# Designing a nanobody against a Rikenellaceae DUF4251 protein

The target was a DUF4251 domain-containing protein from Rikenellaceae.

Target sequence: MKKLFLSILMVSLVATVAAQDYTKKEVRDEKRTERQQAMVQQLTNALKTHNFTFSASQMTPQFMGPQQALNQWNNYVSVYPGYLEVSLPYVSVAQNVTTVPKRIEINTVRFNFWEDMNSGSQWTLVFQTEWGDVKYVFHLNYDINNGMATLTLVPNMGNTVSYTGTIQAN

Starting nanobody (each chain numbered sequentially): EVQLVESGGGQVETGGSLRLSCQASGSIDEILLLAWFRQRPGKEREFVATIIFAAGIKTYGSSVKGRFTISRDNAKSTVYLQMNSLKPEDTAVYYCYAFGISGDSWGQGTQVTVSS

Predicted starting complex, target first:
């Protein structure tokens, strides 16, 4: 009886402390989840309203050339309602010539979306513009689960280049 | 210069399926992406699906995602649109569009009619 009472009290105390620790972790996890969901909602609204910036941290030419790390301060696509700004590195490839680095600099009020859609964990935008004598199709995909975005640039006068990075609301 | 010929349109019941074909000819090596657009009665032309050739990336309009599939057969210079679970709202003229080095090209369209 005396050892049984002590054992029951010890088990009860341990169970109470474990339940309290579990409750604190649960509250912390819920707060992180709520903040994460709020950020996802903000980005989803920015994508839906076409008011966001894609910042590139890596470039991948689609047929030849190495991946390159990028400075996100200078390498971006900013989309506003009625305005598009692009500043990206680019690599052109010519027959029998070494790859030539270039920059794509676009500032225009003339662009249009083919589609924007949400499909579970993915948000995809496809839009087009013409700058100079070159037409561009942009394919932007955002993966909510890993927070990564991929932009694929298809100029009609050159090779396709992909970029990975992040999206922020404007 | 690229020429596009659509085929495979027709009439089908709600819930049915159709497969559209877009056969490209001419300067087909210049094609960088191919897309399907449609024009529903009384509406502007709208995006349906696209495939970027170099990356193999496929994208679908929100109204058709999960029901339509774009694919290509390089040997036949043809891109397909498989349309499943068709609805009356899918009734439209479907246009093939090619984007490439010589600019862009449109097909003349194929009618799809989905009856109740």
């Amino acid at each position: 009886m005396k050892k049984l009472f002590l054992s029951i009290l010890m088990v009860s105390l341990v169970a109470t402390v474990a339940a309290q620790d579990y409750t604190k972790k649960e509250v912390r996890d819920e707060k992180r989840t709520e903040r994460q969901q709020a950020m996802v909602q903000q980005l989803t609204n920015a994508l839906k309203t076409h008011n966001f910036t894609f910042s590139a941290s890596q470039m991948t030419p689609q047929f030849m050339g190495p991946q390159q790390a990028l400075n996100q301060w200078n390498n971006y696509v900013s989309v506003y309602p009625g305005y598009l700004e692009v500043s990206l590195p680019y690599v052109s490839v010519a027959q029998n010539v070494t790859t030539v680095p270039k920059r794509i600099e676009i500032n225009t009020v003339r662009f249009n979306f083919w589609e924007d859609m949400n499909s579970g964990s993915q948000w995809t935008l496809v839009f087009q513009t013409e700058w100079g004598d070159v037409k561009y199709v942009f394919h932007l995909n955002y993966d909510i689960n890993n927070g990564m975005a991929t932009l694929t640039l298809v100029p009609n006068m050159g090779n396709t280049v992909s970029y990975t990075g992040t999206i922020q609301a404007n | 210069e690229v020429q596009l010929v659509e085929s495979g349109g027709g009439q089908v019941e709600t819930g049915g399926s159709l497969r559209l074909s877009c056969q490209a000819s001419g300067s087909i090596d210049e094609i960088l992406l191919l897309a399907w657009f449609r024009q529903r009665p009384g509406k502007e032309r709208e995006f349906v699906a696209t495939i970027i050739f170099a990356a193999g990336i496929k994208t679908y309009g929100s109204s058709v995602k999960g029901r339509f599939t774009i694919s290509r057969d390089n040997a036949k210079s043809t891109v397909y649109l498989q349309m499943n679970s068709l609805k009356p709202e899918d009734t439209a003229v479907y246009y093939c569009y090619a984007f490439g080095i010589s600019g862009d090209s449109w097909g003349q369209g194929t009618q799809v009619t989905v009856s109740s």

All structures and binding effects here were computed from models, not measured.

## Round 1

Tyr97Lys replaced a CDR3 ring that rested against the target's Trp114. Predicted affinity fell sharply from that of the parent, the best design so far. No reliable pose emerged, possibly because a flexible, charged chain could not replace aromatic packing.

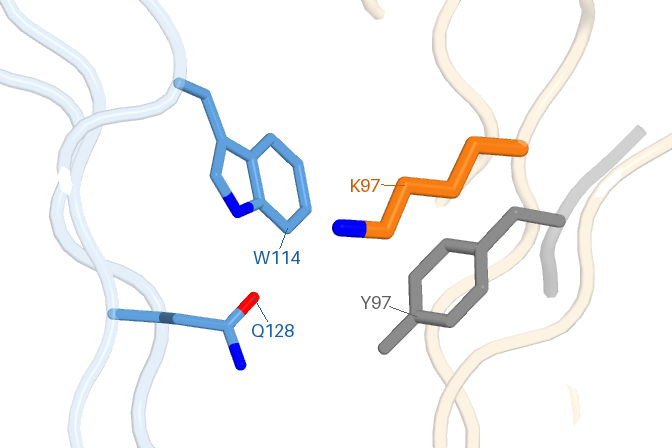
Tyr97Lys near target Trp114 and Gln128, with the old side chain gray, the new one orange and target residues blue. Each close-up shows one of several predicted models, with close polar atoms joined by dashes; the text follows the consensus of the predictions, so the two can differ.

## Round 2

Leu32His and Leu33Tyr altered CDR1, while Ala55Arg and Thr59Glu altered CDR2. On the target, Leu32 had touched Val154 and Asn156; Leu33, Trp114 and Val137; Ala55, Gln62; and Thr59, Thr124, Val126 and His139. The calculation strongly disfavored the set. With no dependable pose, no single change could be blamed.

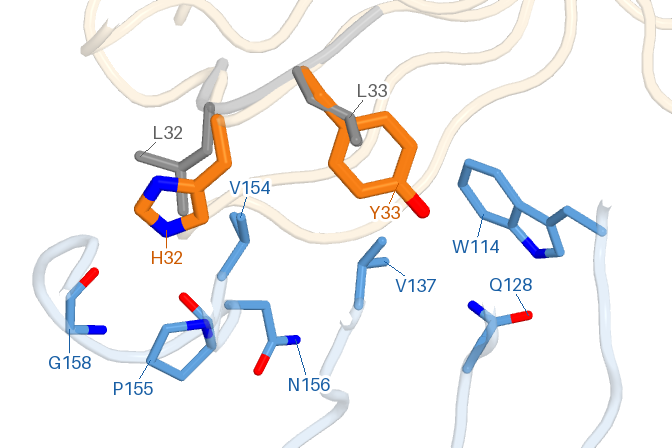
Leu32His and Leu33Tyr near target Trp114, Val137, Val154 and Asn156.

## Round 3

Thr50Trp enlarged a CDR2 residue that only grazed the target's Trp114. Computed binding dropped steeply. The model could not place the binder convincingly, perhaps because there was no room for an indole.

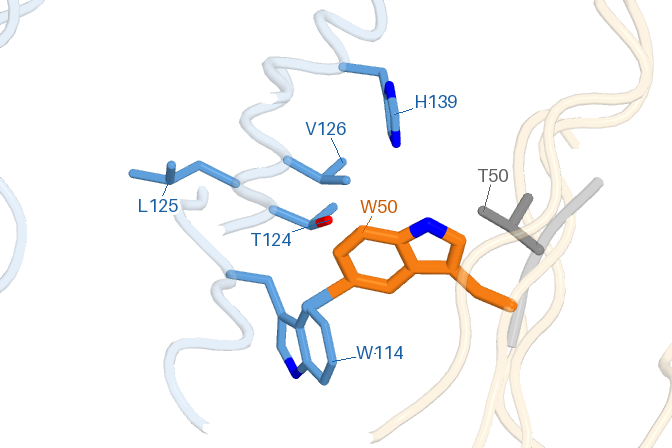
Thr50Trp near target Trp114, Val126 and His139.

## Round 4

Ile52Phe and Thr59Tyr put two rings into CDR2. Ile52 had lain against target His139 and Val154, and Thr59 had hydrogen-bonded to that histidine. The pair ranked far worse. Its pose was uncertain, and either ring may have crowded the target's strands.

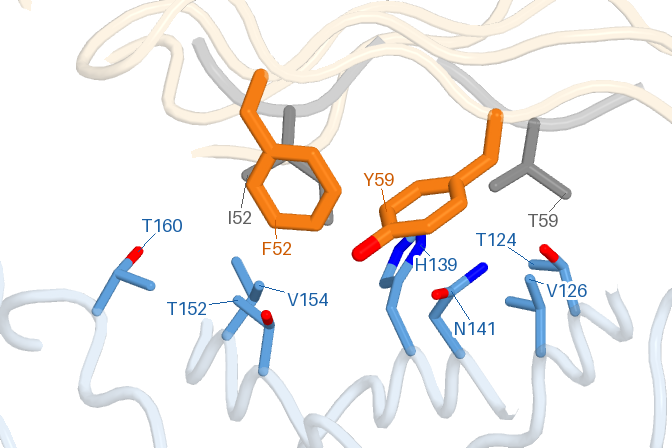
Ile52Phe and Thr59Tyr near target Val126, His139 and Val154.

## Round 5

Thr59Lys came with Ile101Val, in CDR3. Thr59 had contacted target Thr124, Val126 and His139, whereas Ile101 only brushed Asn156 and Met157. Predicted affinity increased, and this became the parent.

In a shifted pose, Lys59 lay against target His139 and Asn141 and hydrogen-bonded to Thr152. Val101 made a backbone hydrogen bond to target Asn156, while the binder's Leu33 and Phe47 left target Trp114. The new bonds may have outweighed those losses, but neither change was tested alone.

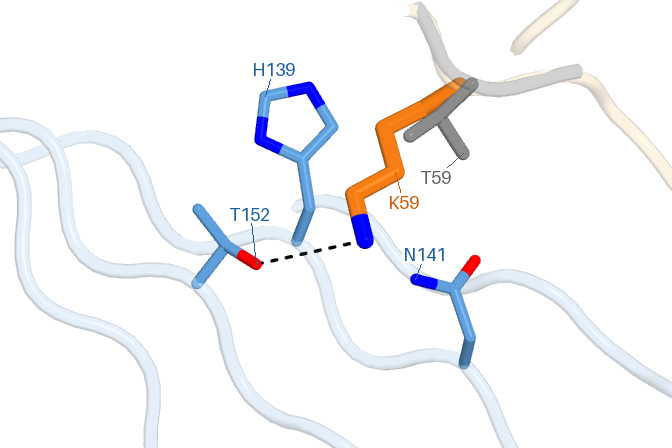
Thr59Lys near target His139, Asn141 and Thr152.

## Round 6

Ala55Gln lengthened a CDR2 side chain that now scarcely reached the target's Gln62. It was heavily disfavored by the calculation. No trustworthy pose was found; a long polar chain may fit poorly beside this target loop.

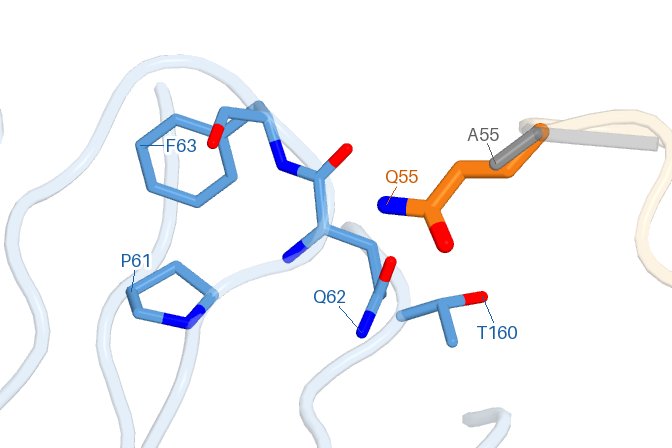
Ala55Gln near target Pro61, Gln62 and Phe63.

## Round 7

Asp29Ser removed a negative charge from a CDR1 position with no lasting target contact. Computed binding went up, and the change was carried forward. Serine made no steady contact either, so the contacts did not explain the gain.

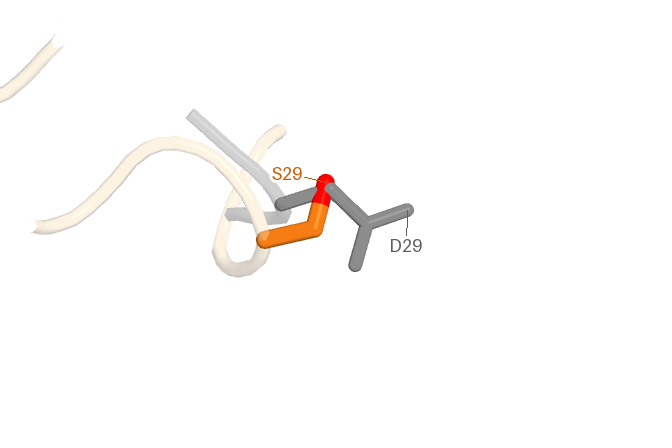
Asp29Ser, with no target residue close enough to draw.

## Round 8

Leu32Lys, Ala55Thr, Lys59Thr and Ser102Gly spanned all three CDRs. Leu32 had touched target Asn156, and Lys59 had hydrogen-bonded to Thr152. Ala55 and Ser102 had only skimmed target Gln62 and Lys135, respectively. The combination ranked better and became the parent.

The pose moved again. Lys32 lay along target Val154 and Asn156 and hydrogen-bonded to the backbone of Gly158. Thr55 met target Gln62, the restored Thr59 regained its bond to His139, and Gly102 made no steady contact. The binder's Leu33 and Phe47 also returned to target Trp114. Any of these could have contributed.

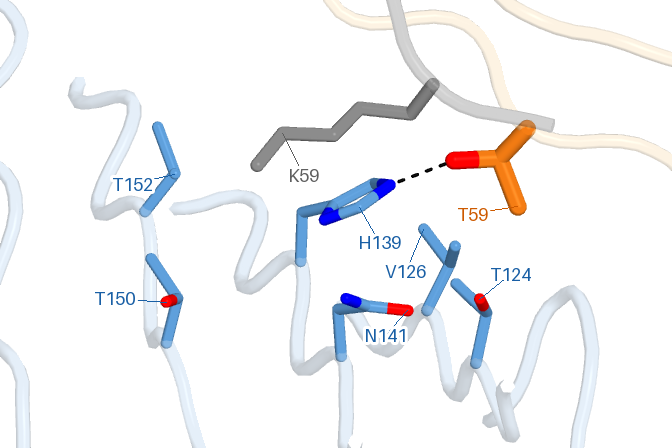
Lys59Thr near target Thr124, Val126 and His139.

## Round 9

Val101Thr added a hydroxyl to a CDR3 residue whose backbone was hydrogen-bonded to that of target Asn156. Predicted affinity was essentially unchanged, so the parent stayed. Threonine kept that bond and added another to the same backbone, perhaps only repaying the cost of taking its hydroxyl out of water.

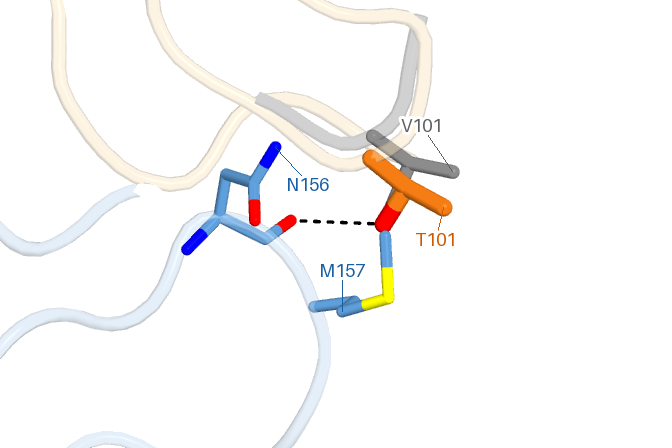
Val101Thr near target Asn156 and Met157.

## Round 10

Phe99Leu and Asp104Gly both altered CDR3. Phe99 had covered target Lys135 through Val137 and Val154 through Asn156, while Asp104 formed a salt bridge with Lys135. Computed binding went down.

Leucine no longer reached target Tyr136 or Pro155, the salt bridge vanished, and the binder's Val101 lost its backbone bond. Reduced packing and lost charge pairing were both plausible causes.

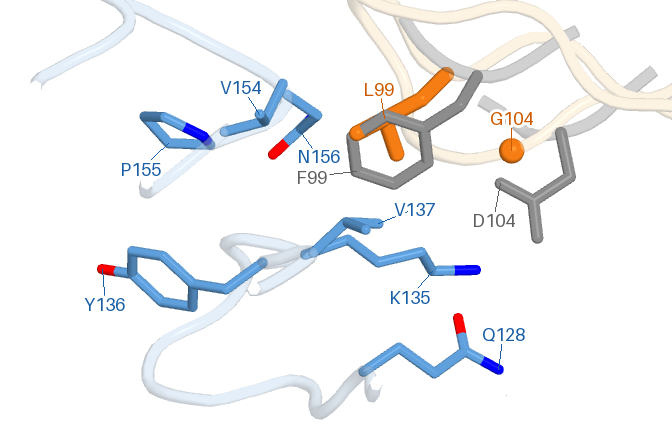
Phe99Leu and Asp104Gly near target Lys135, Tyr136, Val137 and Pro155.

## Round 11

Ile57Met, Lys58Ile and Thr59Asn in CDR2 accompanied Tyr97Arg. Ile57 and Thr59 had both engaged target His139, Tyr97 had rested on Trp114, and Lys58 had no stable partner. This variant ranked worse.

Met57 kept its contact and Ile58 found none, while Asn59 hydrogen-bonded to target Asn141 and Arg97 to Gln128. Binder positions 33, 47 and 97 all left target Trp114, and the Asp104 salt bridge broke. The new polar contacts apparently could not compensate.

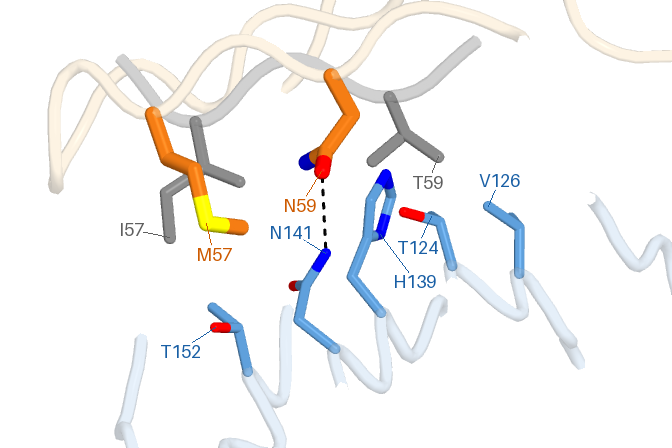
Ile57Met and Thr59Asn near target Thr124, His139 and Asn141.

## Round 12

Ile52Ala trimmed a CDR2 side chain nestled against target His139, Thr152 and Val154. The result was a large decrease in predicted affinity. No credible pose remained, suggesting that a methyl group left too much of this patch unfilled.

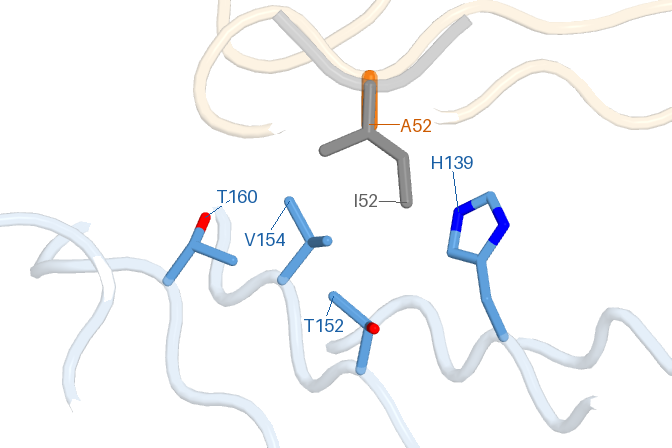
Ile52Ala near target His139, Thr152 and Val154.

## Round 13

Glu30Asp, Lys32Leu, Thr55Val and Gly100Ala were tried together. Glu30 had no regular contact, and Lys32 had bonded to the backbone of target Gly158. Thr55 had touched target Gln62, and Gly100 had grazed Asn156. The variant ranked about level with the parent, which was retained.

Leu32 and Val55 preserved the packing, and Asp30 and Ala100 added no contacts. The hydrogen bonds from binder positions 32 and 101 disappeared, and the contacts did not show what offset them.

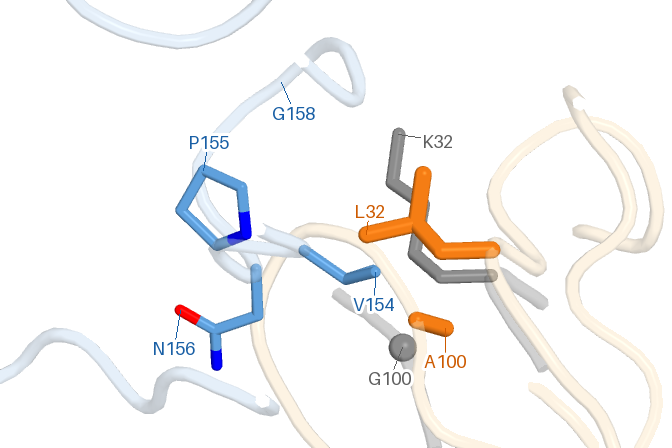
Lys32Leu and Gly100Ala near target Val154, Asn156 and Gly158.

## Round 14

Leu33Phe enlarged a CDR1 residue lying on target Trp114 and Val137, and Val101Ser altered the residue backbone-bonded to target Asn156. The calculation disfavored the pair.

Phe33 additionally reached target Val154, and Ser101 kept the backbone bond. However, the binder's Ile57 lost target His139, and its Phe99 lost Tyr136. The ring may have displaced its neighbors, though serine's share was unknown.

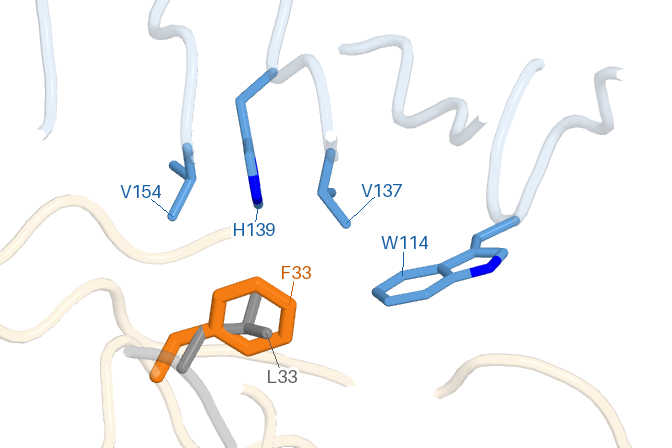
Leu33Phe near target Trp114, Val137 and Val154.

## Round 15

Ala35Gly shortened a CDR1 residue at the fringe of target Trp114, while Ile52Pro replaced the side chain spanning target His139, Thr152 and Val154. Computed binding fell a long way.

Gly35 had no steady contact, and Pro52 retained only target Val154. The binder's Leu33 and Ile57 also lost contacts. Poor filling at position 52 would echo round 12, but both changes could have disturbed the backbone.

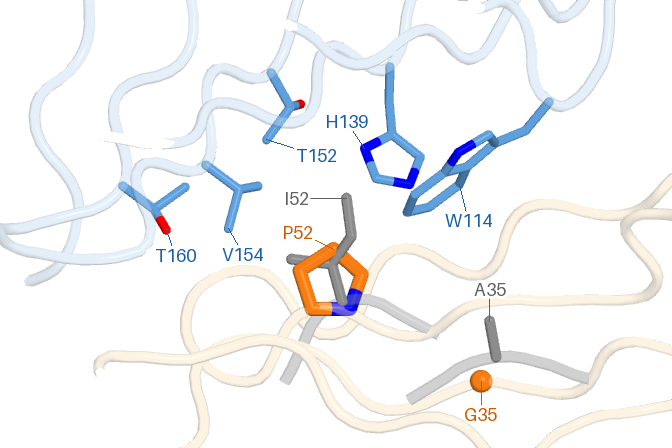
Ile52Pro and Ala35Gly near target Trp114, His139, Thr152 and Val154.

## Round 16

Ile52Tyr and Ala54Trp added bulk to CDR2, where Ile52 had covered target His139, Thr152 and Val154, and Ala54 had touched Thr160. The design ranked much worse.

Tyr52 lost target Thr152, Trp54 lay against Gln62 and Phe63 instead of Thr160, and the binder's Ile57 left target His139. The rings may have kept the loop from seating closely.

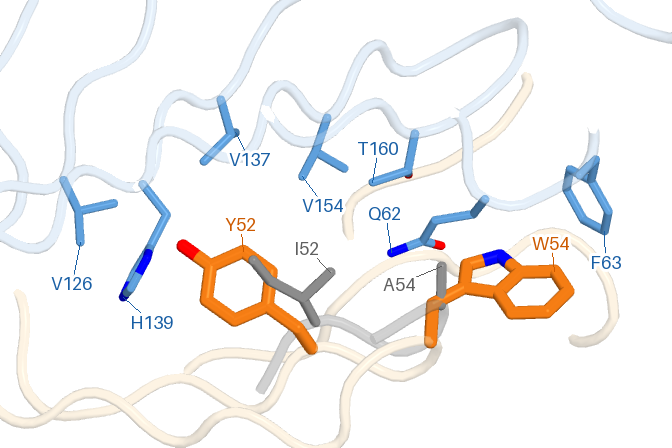
Ile52Tyr and Ala54Trp near target Gln62, Phe63, His139 and Val154.

## Round 17

Lys32Leu was made alone, replacing the CDR1 residue that lay along target Val154 and Asn156 and bonded to Gly158. Predicted affinity decreased.

Leucine kept the packing but could not donate the side-chain hydrogen bond, which probably explained the loss. The accompanying changes in round 13 may have masked this cost.

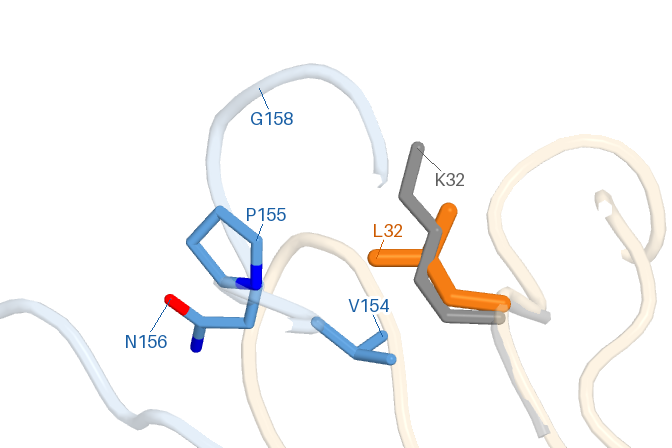
Lys32Leu near target Val154, Asn156 and Gly158.

## The best design

The round 8 design was best overall, carrying Asp29Ser, Leu32Lys, Ala55Thr, Ile101Val and Ser102Gly. It had a confidently modelled interface and ranked far better than the start.

Final nanobody: EVQLVESGGGQVETGGSLRLSCQASGSISEIKLLAWFRQRPGKEREFVATIIFATGIKTYGSSVKGRFTISRDNAKSTVYLQMNSLKPEDTAVYYCYAFGVGGDSWGQGTQVTVSS

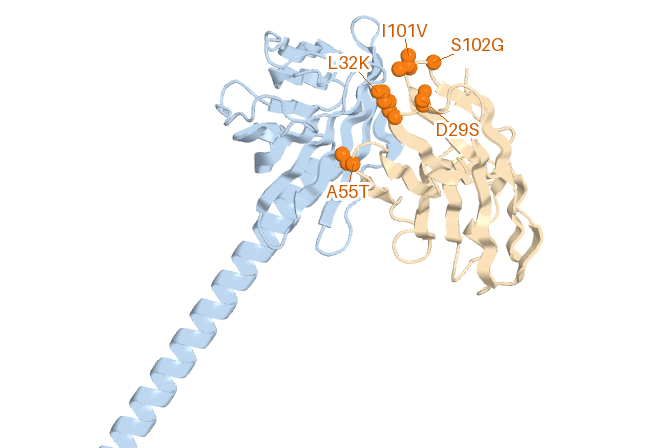
The final complex, with the target pale blue, the binder pale orange and side chains that differ from the start as orange spheres.

## What the predictions favor

The predictions favored hydrophobic cover for the target's strands. The binder's Leu33, framework Phe37 and Phe47, and Tyr97 surrounded target Trp114, while Phe99 spread across target Val137, Val154 and their neighbors. Around target His139, the preferred arrangement used medium-sized, branched binder residues: Ile52, Ile57 and a hydrogen-bonding Thr59, although lysine at 59 served in a shifted pose.

Polar contacts completed the modelled interface. The binder's Lys32 bonded to the backbone of target Gly158, its Val101 backbone paired with that of Asn156, and its Asp104 met Lys135. Binder position 55 accommodated compact threonine or valine, and serine was favored over aspartate at 29 for no evident reason.

The calculations argued against lysine at binder position 97, tryptophan at 50, alanine at 52 and glutamine at 55, each tested alone. Variants adding aromatic rings at 33, 52, 54 or 59 were also disfavored, though those changes were tested only in combination.